The target is a ferritin-like domain-containing protein from Bacillota: MEQNNSNYQMHNNQQLQMEFEGLKQAVQGEMNDGLFYNYLISKAPTDEEKVILSAIKEEELRHSKQFEGIYRDFTGMGIKTDGYEKFEIPTSYFSGIKNALFNELRDVVKYRAIRRRLPEGVYKDLVFDIITDELMHASMLNYLLTLDNKKK

The starting design is a 72-residue minibinder: DLRKLLKMFKSLLKKITSSSDRKKYRKAFDDLEDFVDDVEEEKGGSYNLTDKEFDELFELTIKLNMIFIDDD

Backbone model:
């Protein structure tokens, strides 16, 4: 009886893990994005830009926790991430901001795919809000590009 | 929240100094605003977008975001 219950639970966890691989990747990606924003904050030439980048970073870290929360609610498991994901050092602050902008837009595509796989209700709504945050981040990064346009 | 998104894009319009870029941005912003108005009138909330409506939202915001990026 316990053997059968254990096999059933193991099978369900494997199936759920395969179905939610996108959530796991999203948690890892959002944490890596936070590290990249730390780099950009260290290079930002003005306090205004540091404040904006810090706000984006805080939202990225919140998104990581939110994706992990969804994953845990469905699987009963935590996500183990590599603590040291590396990023390529951009050639300049300006190019780093452009890279961040494109990453935010790529995340929109990835998170739409996650959203489609979620049931109607609070999880689908939560991922929609994350997607709109990513769109806002892209627009704020565009603003930073405008501020630094003089420095090309 | 679609209205927060609109407010943020509107604030960026005020910061555009190039007359040509401002005109392009204004047109794209007006299109996004029309879309949000239509969706809210029809659906009452942003969370009920169909995949087609979300595709349109994405395209509209991408157009706005790309105006400031130098693509050579």
């Amino acid at each position: 009886m316990e053997q059968n219950n254990s096999n059933y639970q193991m099978h369900n966890n494997q199936q759920l893990q395969m179905e939610f691989e996108g959530l796991k990747q999203a948690v890892q990606g959002e944490m890596n994005d936070g590290l990249f924003y730390n780099y950009l904050i260290s290079k930002a030439p003005t306090d205004e830009e540091k404040v904006i980048l810090s706000a984006i970073k805080e939202e990225e870290l919140r998104h990581s926790k939110q994706f992990e929360g969804i994953y845990r609610d469905f699987t009963g498991m935590g996500i183990k991430t590599d603590g040291y994901e590396k990023f390529e050092i951009p050639t300049s602050y300006f190019s780093g901001i452009k890279n961040a902008l494109f990453n935010e837009l790529r995340d929109v595509v990835k998170y739409r795919a996650i959203r489609r796989r979620l049931p109607e209700g609070v999880y689908k709504d939560l991922v929609f809000d994350i997607i709109t945050d990513e769109l806002m981040h892209a627009s704020m990064l565009n603003y930073l590009l405008t501020l630094d346009n003089k420095k090309k | 929240d679609l209205r927060k998104l609109l407010k943020m894009f509107k604030s960026l319009l005020k910061k555009i100094t190039s007359s040509s870029d401002r005109k392009k941005y204004r047109k794209a912003f007006d299109d996004l605003e029309d879309f949000v108005d239509d969706v809210e009138e029809e659906k009452g909330g942003s969370y009920n977008l169909t995949d087609k409506e979300f595709d349109e939202l994405f395209e509209l915001t991408i157009k706005l975001n790309m105006i400031f990026i130098d693509d050579d």

The site is largely helical. Its nonpolar surface includes target Phe102, Leu105, Val108, Phe128, Ile131, Leu135 and Met136. Toward one end lie the charged Arg112, Arg115, Arg116, Asp125 and Asp129, and toward the other Asn142, Tyr143 and Thr146. The binder meets it with its first and third helices and a loop.

All the structures and binding changes here come from a computer model that judges predicted interfaces, and none is measured. Each variant makes one swap in the parent, the best design so far.

Binder Phe54, in the third helix, rests against target Arg112, Phe128 and Ile131. Does Phe54→Met make for a weaker binder? No, a stronger one is predicted, and this variant becomes the parent. Methionine keeps target Phe128 and Ile131 and trades Arg112 for Arg115, while binder Phe58 gains target Val109 and Arg112. A flexible chain in place of a rigid ring may let the helix settle more closely.

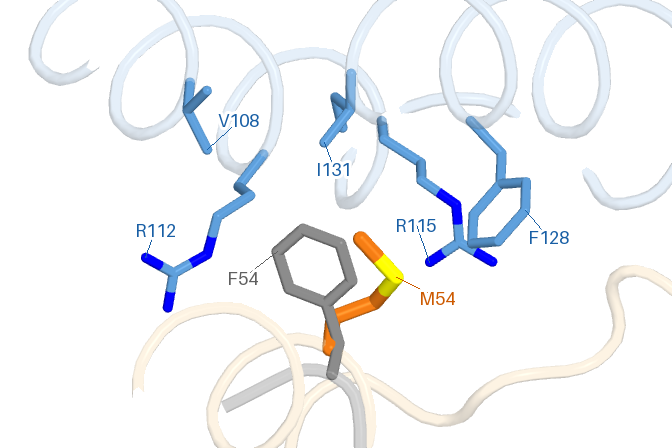
Phe54→Met beside target Arg112, Arg115, Phe128 and Ile131, with the old side chain gray, the new one orange and target residues blue. Throughout, dashed lines are the polar contacts of just the one model drawn; the text counts only contacts that most of the models share.

Binder Asp51, in the same helix, forms a salt bridge with target Arg116. After Asp51→Thr, how well does the design bind? Probably about as well as before, by the model's estimate, so the parent stays. Threonine only grazes the arginine, which suggests that this bridge is dispensable.

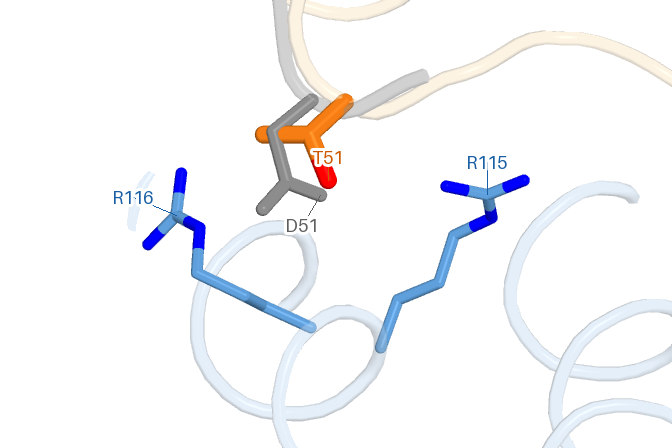
Asp51→Thr with target Arg115 and Arg116.

Binder Leu2, at the start of the first helix, leans on target Phe128. Could Leu2→Gln cost the binder some of its grip? Yes, the predicted grip loosens greatly. The model finds no reliable pose, so there are no new contacts to interpret. A polar amide is presumably a poor substitute for leucine against this aromatic ring.

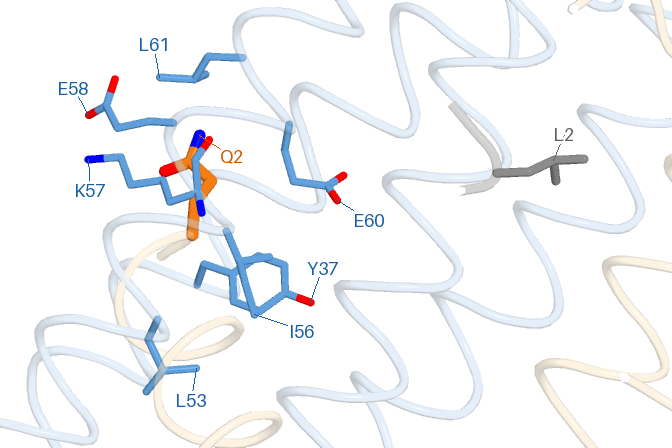
Leu2→Gln, with the variant laid onto the parent's pose and target Tyr37, Leu53, Ile56 and Lys57 among the residues drawn.

Return to binder Asp51 and its bridge to target Arg116. Is the Asp51→Ser variant predicted to bind more strongly? No, it appears to bind more weakly. Serine hardly reaches the arginine, but neither does threonine, so the lost bridge cannot be the whole explanation. Threonine's extra methyl group may matter, though the contacts do not show how.

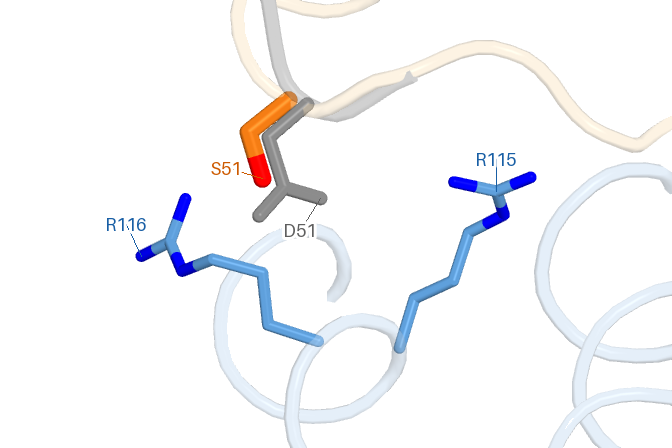
Asp51→Ser with target Arg115 and Arg116.

Binder Tyr25, in the second helix, just brushes target Ser139. How would you characterise the impact of Tyr25→His on the bound state? The modelled complex is destabilised. Histidine has no lasting target contact. Binder Asn48 gains a hydrogen bond to target Arg115, but binder Asp51 loses its bridge and binder Leu64 its backbone bond to target Asn142. Perhaps tyrosine helps position the helices that do the binding.

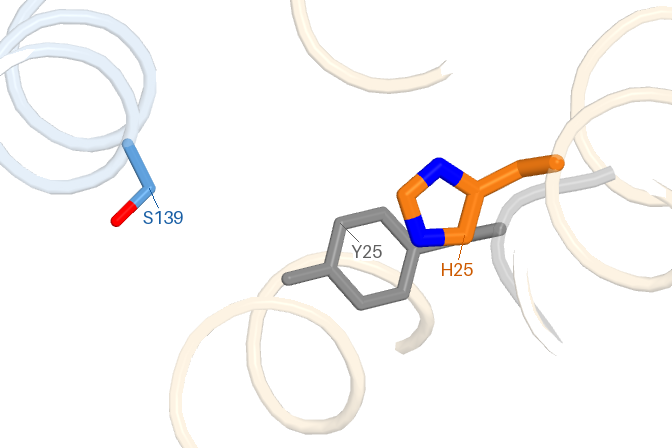
Tyr25→His with target Ser139.

Binder Phe58, midway along the third helix, lies against target Val108, Val109 and Arg112. Does Phe58→Lys weaken binding? Yes, predicted binding is far weaker, and the binder can no longer be placed with confidence. The likely trouble is that lysine removes a broad nonpolar face from two valines and brings positive charge toward an arginine.

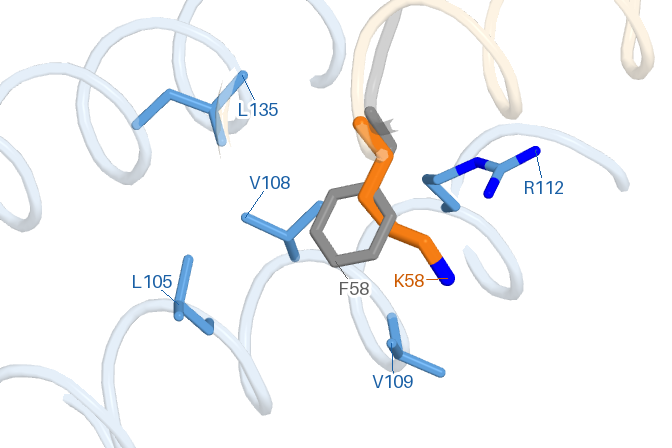
Phe58→Lys among target Leu105, Val108, Val109, Arg112 and Leu135.

Binder Ile67, late in the third helix, makes only glancing contact with target Asn142. After Ile67→Leu, how well does the design bind? It is expected to bind about as well as before, and the parent is retained. Leucine has no persistent target partner, and contacts elsewhere are both gained and lost. This peripheral position seems to accept either isomer.

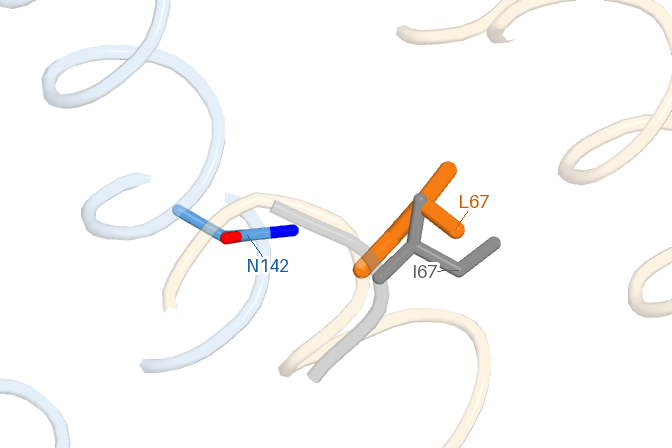
Ile67→Leu with target Asn142.

Nearby, binder Asn65 sits against target Ala138, hydrogen-bonds to the backbone of target Ser139, and bonds through its own backbone to target Asn142. Could Asn65→Gly loosen the binder's hold? Yes, the computed hold loosens sharply, and no trustworthy pose emerges. Glycine has no side chain for packing or bonding, and its flexibility probably unsettles the helix too.

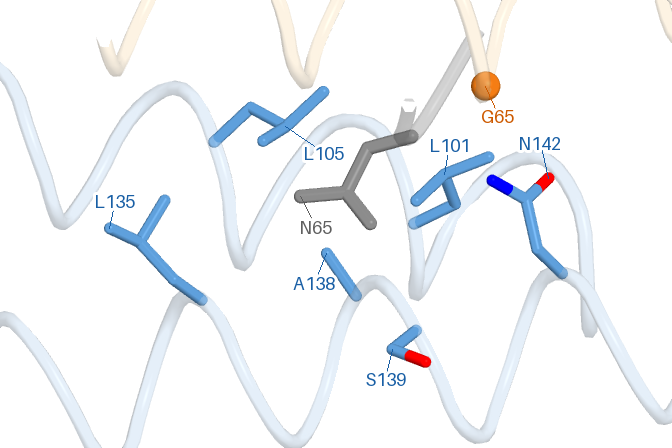
Asn65→Gly with target Leu105, Ala138, Ser139 and Asn142.

Binder Tyr47, in the loop before the third helix, touches target Phe128 in the parent. Is the Tyr47→Lys variant predicted to bind more strongly? Yes, it appears to, and it becomes the parent. Lysine keeps that contact, lies along target Asp125 and Asp129, and forms a salt bridge with the latter. There is also a backbone hydrogen bond to target Arg115. Lysine likely suits this mixed patch because it offers both a hydrocarbon stem and a positive tip.

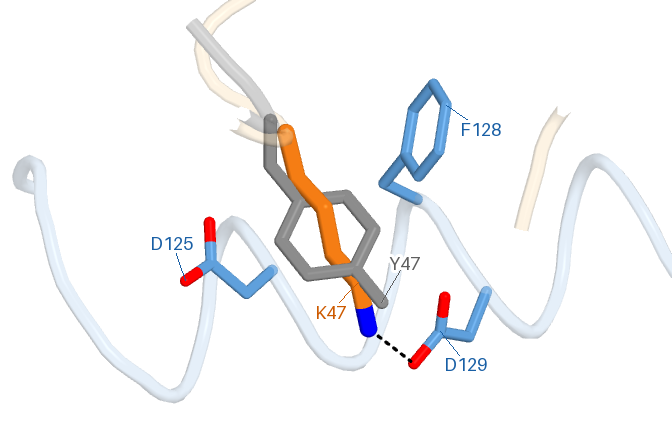
Tyr47→Lys with target Asp125, Phe128 and Asp129.

Binder Thr17, in the loop after the first helix, has no regular contact with the target. What does Thr17→Ser do to the bound state? The model leaves it essentially unaltered, and the swap is not kept. Serine also stays clear of the target, which probably explains the tolerance. Binder Lys4 slips off target Met136 at no evident cost.

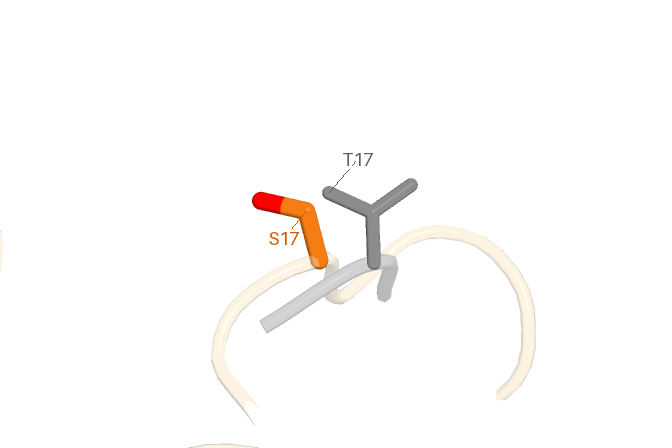
Thr17→Ser, with the parent laid onto the new pose and no target residue near enough to draw.

Binder Lys15, late in the first helix, rests on target Tyr143. Does Lys15→Leu make this a weaker binder? Yes, weaker in the prediction. Leucine touches both target Tyr143 and Thr146, but binder Lys4 loses target Met136 and binder Ile69 loses target Leu145. An added local contact need not help the whole interface, and this edge may prefer a long side chain with a polar end.

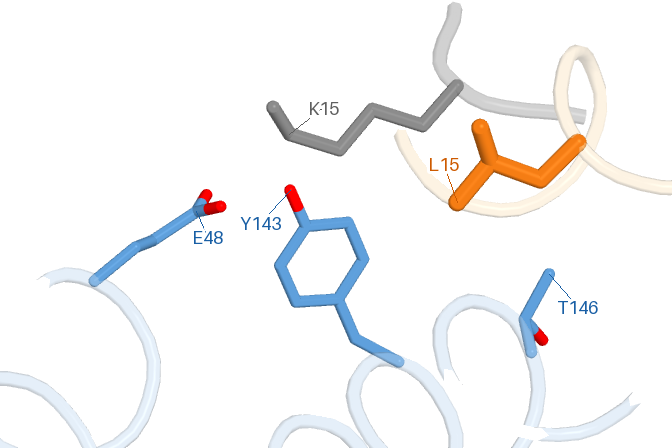
Lys15→Leu with target Glu48, Tyr143 and Thr146.

Consider binder Leu2 again, still against target Phe128. After Leu2→Phe, how well does the design bind? Far less well, the model predicts. The new ring still meets target Phe128, and some contacts form elsewhere, but binder Lys47 loses its backbone bond to target Arg115 and its packing against Asp129. The larger ring may crowd the binder loop that shares this patch.

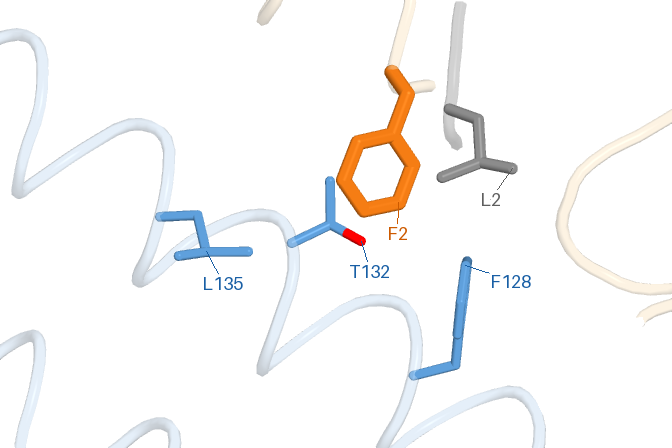
Leu2→Phe with target Phe128, Thr132 and Leu135.

Binder Asp71, in the tail, scarcely reaches target Asn149. Could Asp71→Gln cost the binder some grip? Yes, the modelled grip loosens. Glutamine only skims target Thr146, and binder Ile69 parts from target Leu145. Removing the charge may shift the tail, but such sparse contacts leave the cause unclear.

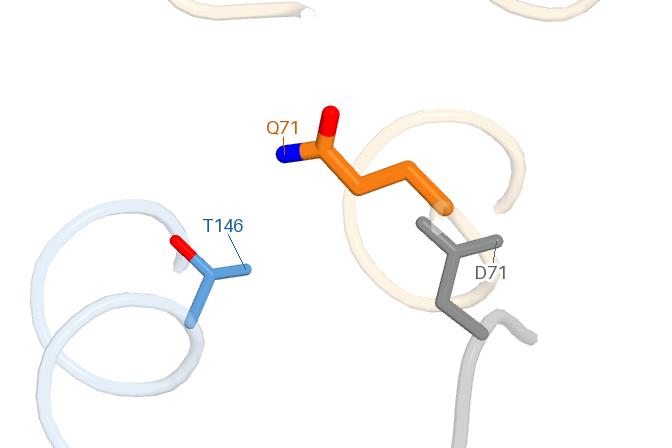
Asp71→Gln near target Thr146, with the parent laid onto the new pose.

Binder Phe68, near the end of the third helix, lies over target Asn142 and Thr146. Is the Phe68→Tyr variant predicted to bind more strongly? No, it appears to bind more weakly. Tyrosine keeps target Thr146, reaches Leu145 and hydrogen-bonds to Asn149, but leaves Asn142. The new bond may not repay the cost of moving the ring and taking its hydroxyl out of water.

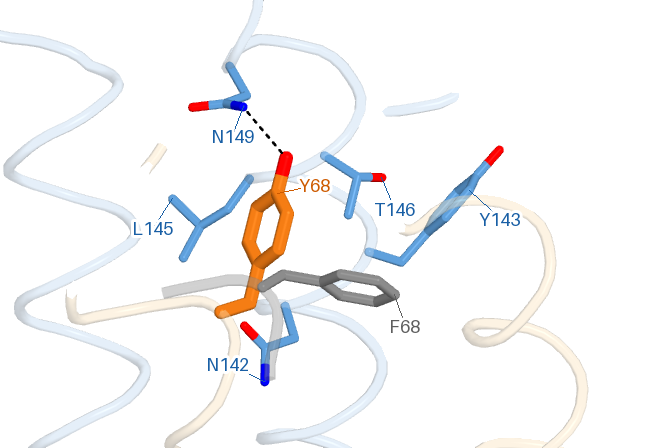
Phe68→Tyr with target Asn142, Leu145, Thr146 and Asn149.

Binder Leu57, in the third helix, meets target Leu135. How would you characterise the impact of Leu57→Ile? The computed bound state is greatly destabilised. Isoleucine holds no consistent target contact. Despite gains elsewhere, binder Leu12 loses target Ser139, and binder Lys47 loses target Asp125 and the bond to Arg115. Branching next to the backbone probably spoils the fit against the target leucine and shifts the binder.

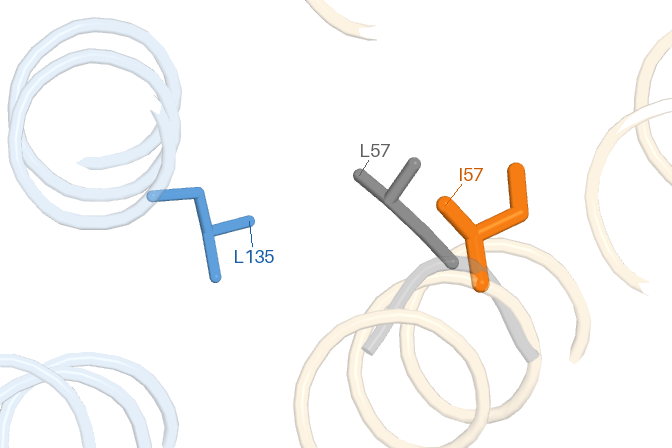
Leu57→Ile with target Leu135.

Back in the first helix, binder Lys15 still rests on target Tyr143. Does Lys15→Arg weaken binding? No, predicted binding strengthens, and this variant becomes the parent. Arginine keeps target Tyr143 and both touches and hydrogen-bonds to Thr146. Farther off, binder Asp51 gains bridges to target Arg115 and Lys124, while binder Asn65 loses target Ala138 and Ser139. Leucine at position 15 reaches the same two residues as arginine, so the charged, hydrogen-bonding tip plausibly makes the difference.

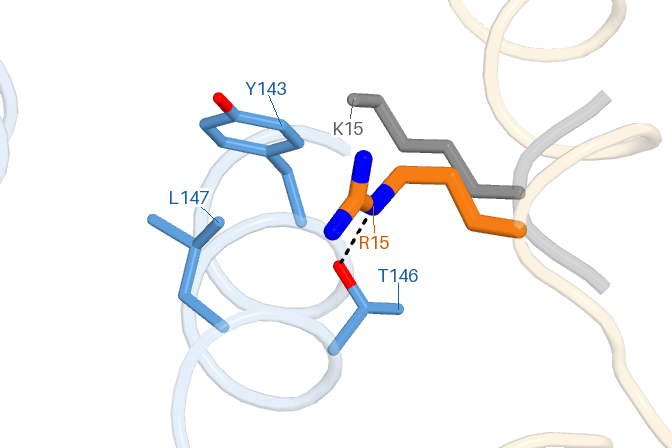
Lys15→Arg near target Tyr143, Thr146 and Leu147, with the parent laid onto the new pose.

Binder Phe68 still covers target Asn142 and Thr146. After Phe68→Val, how well does the design bind? Probably better than before, according to the model, and the swap is carried forward. Valine touches only target Asn142, the contact that tyrosine gives up. Binder Arg15 gains a hydrogen bond to the backbone of target Thr146, although binder Asp51 loses its bridge to target Lys124. The smaller side chain may give the arginine room to approach.

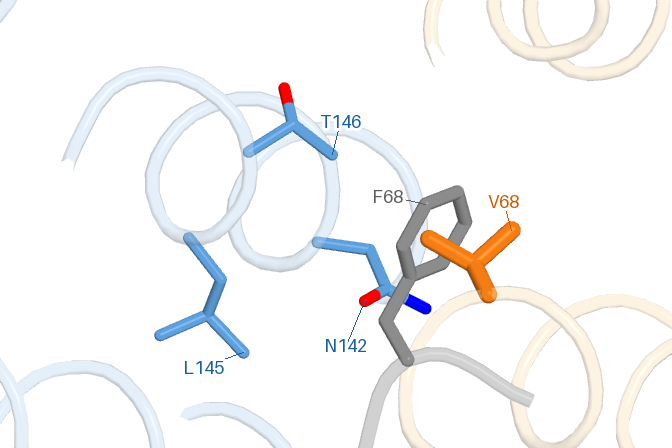
Phe68→Val with target Asn142, Leu145 and Thr146.

Binder Leu2 remains against target Phe128 in this parent. Could Leu2→Pro cost the binder some of its grip? Yes, a great deal of its predicted grip. Proline makes no sustained target contact. Although a few contacts appear elsewhere, binder Lys47 and Leu49 lose their backbone bonds to target Arg115, and binder Met54 loses target Ile131. Proline probably lacks the reach to fill leucine's place.

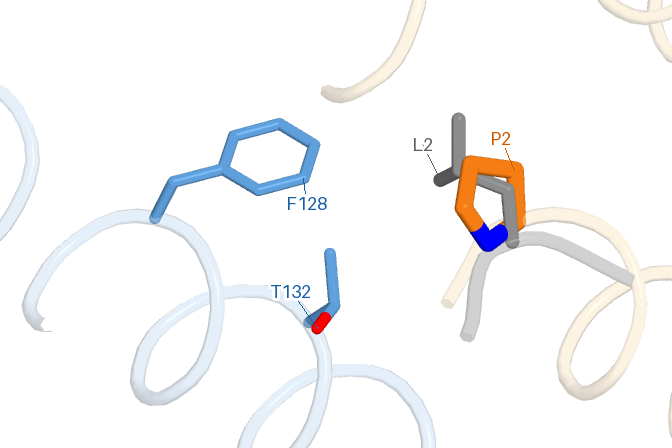
Leu2→Pro with target Phe128 and Thr132.

The best design overall carries Phe54→Met, Tyr47→Lys, Lys15→Arg and Phe68→Val. It is predicted to bind far better than the starting design, and its interface is modelled with confidence.

Its sequence is: DLRKLLKMFKSLLKRITSSSDRKKYRKAFDDLEDFVDDVEEEKGGSKNLTDKEMDELFELTIKLNMIVIDDD

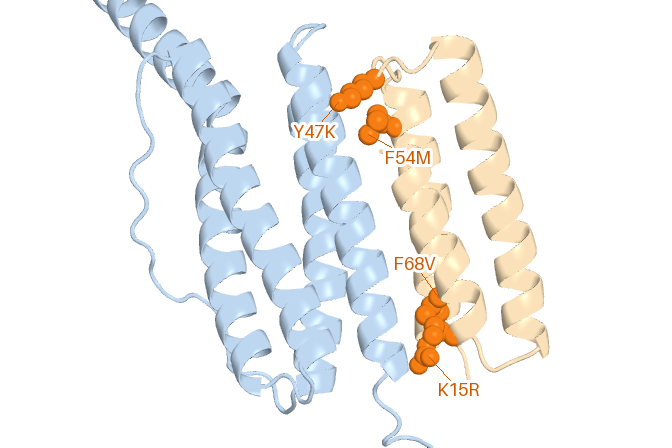
The whole final complex, with the target pale blue, the binder pale orange and side chains that differ from the start as orange spheres.

So what does this target want from a binder? The predictions favor a nonpolar core of well-matched shapes: binder Leu2 on target Phe128, flexible Met54 on target Phe128 and Ile131, Leu57 on target Leu135, and aromatic Phe58 on target Val108 and Val109. They also favor asparagine over glycine at binder position 65, beside target Asn142. Binder Leu5, Met8, Phe9, Leu12, Ile62 and Ile69 extend the packing, though no swap tests them.

At the edges, the predictions favor long, positive side chains, with binder Lys47 reaching target Asp129 and binder Arg15 reaching target Tyr143 and Thr146, alongside a compact valine at binder position 68.

They argue against polarity, extra bulk or proline at binder position 2, isoleucine at 57, lysine at 58, leucine at 15 and tyrosine at 68. Binder positions 17 and 67 tolerate the conservative swaps tried, and 51 accepts threonine but not serine. Binder Tyr25 and Asp71 are preferred to their tested replacements despite hardly meeting the target, so a residue with little contact is not necessarily free to change.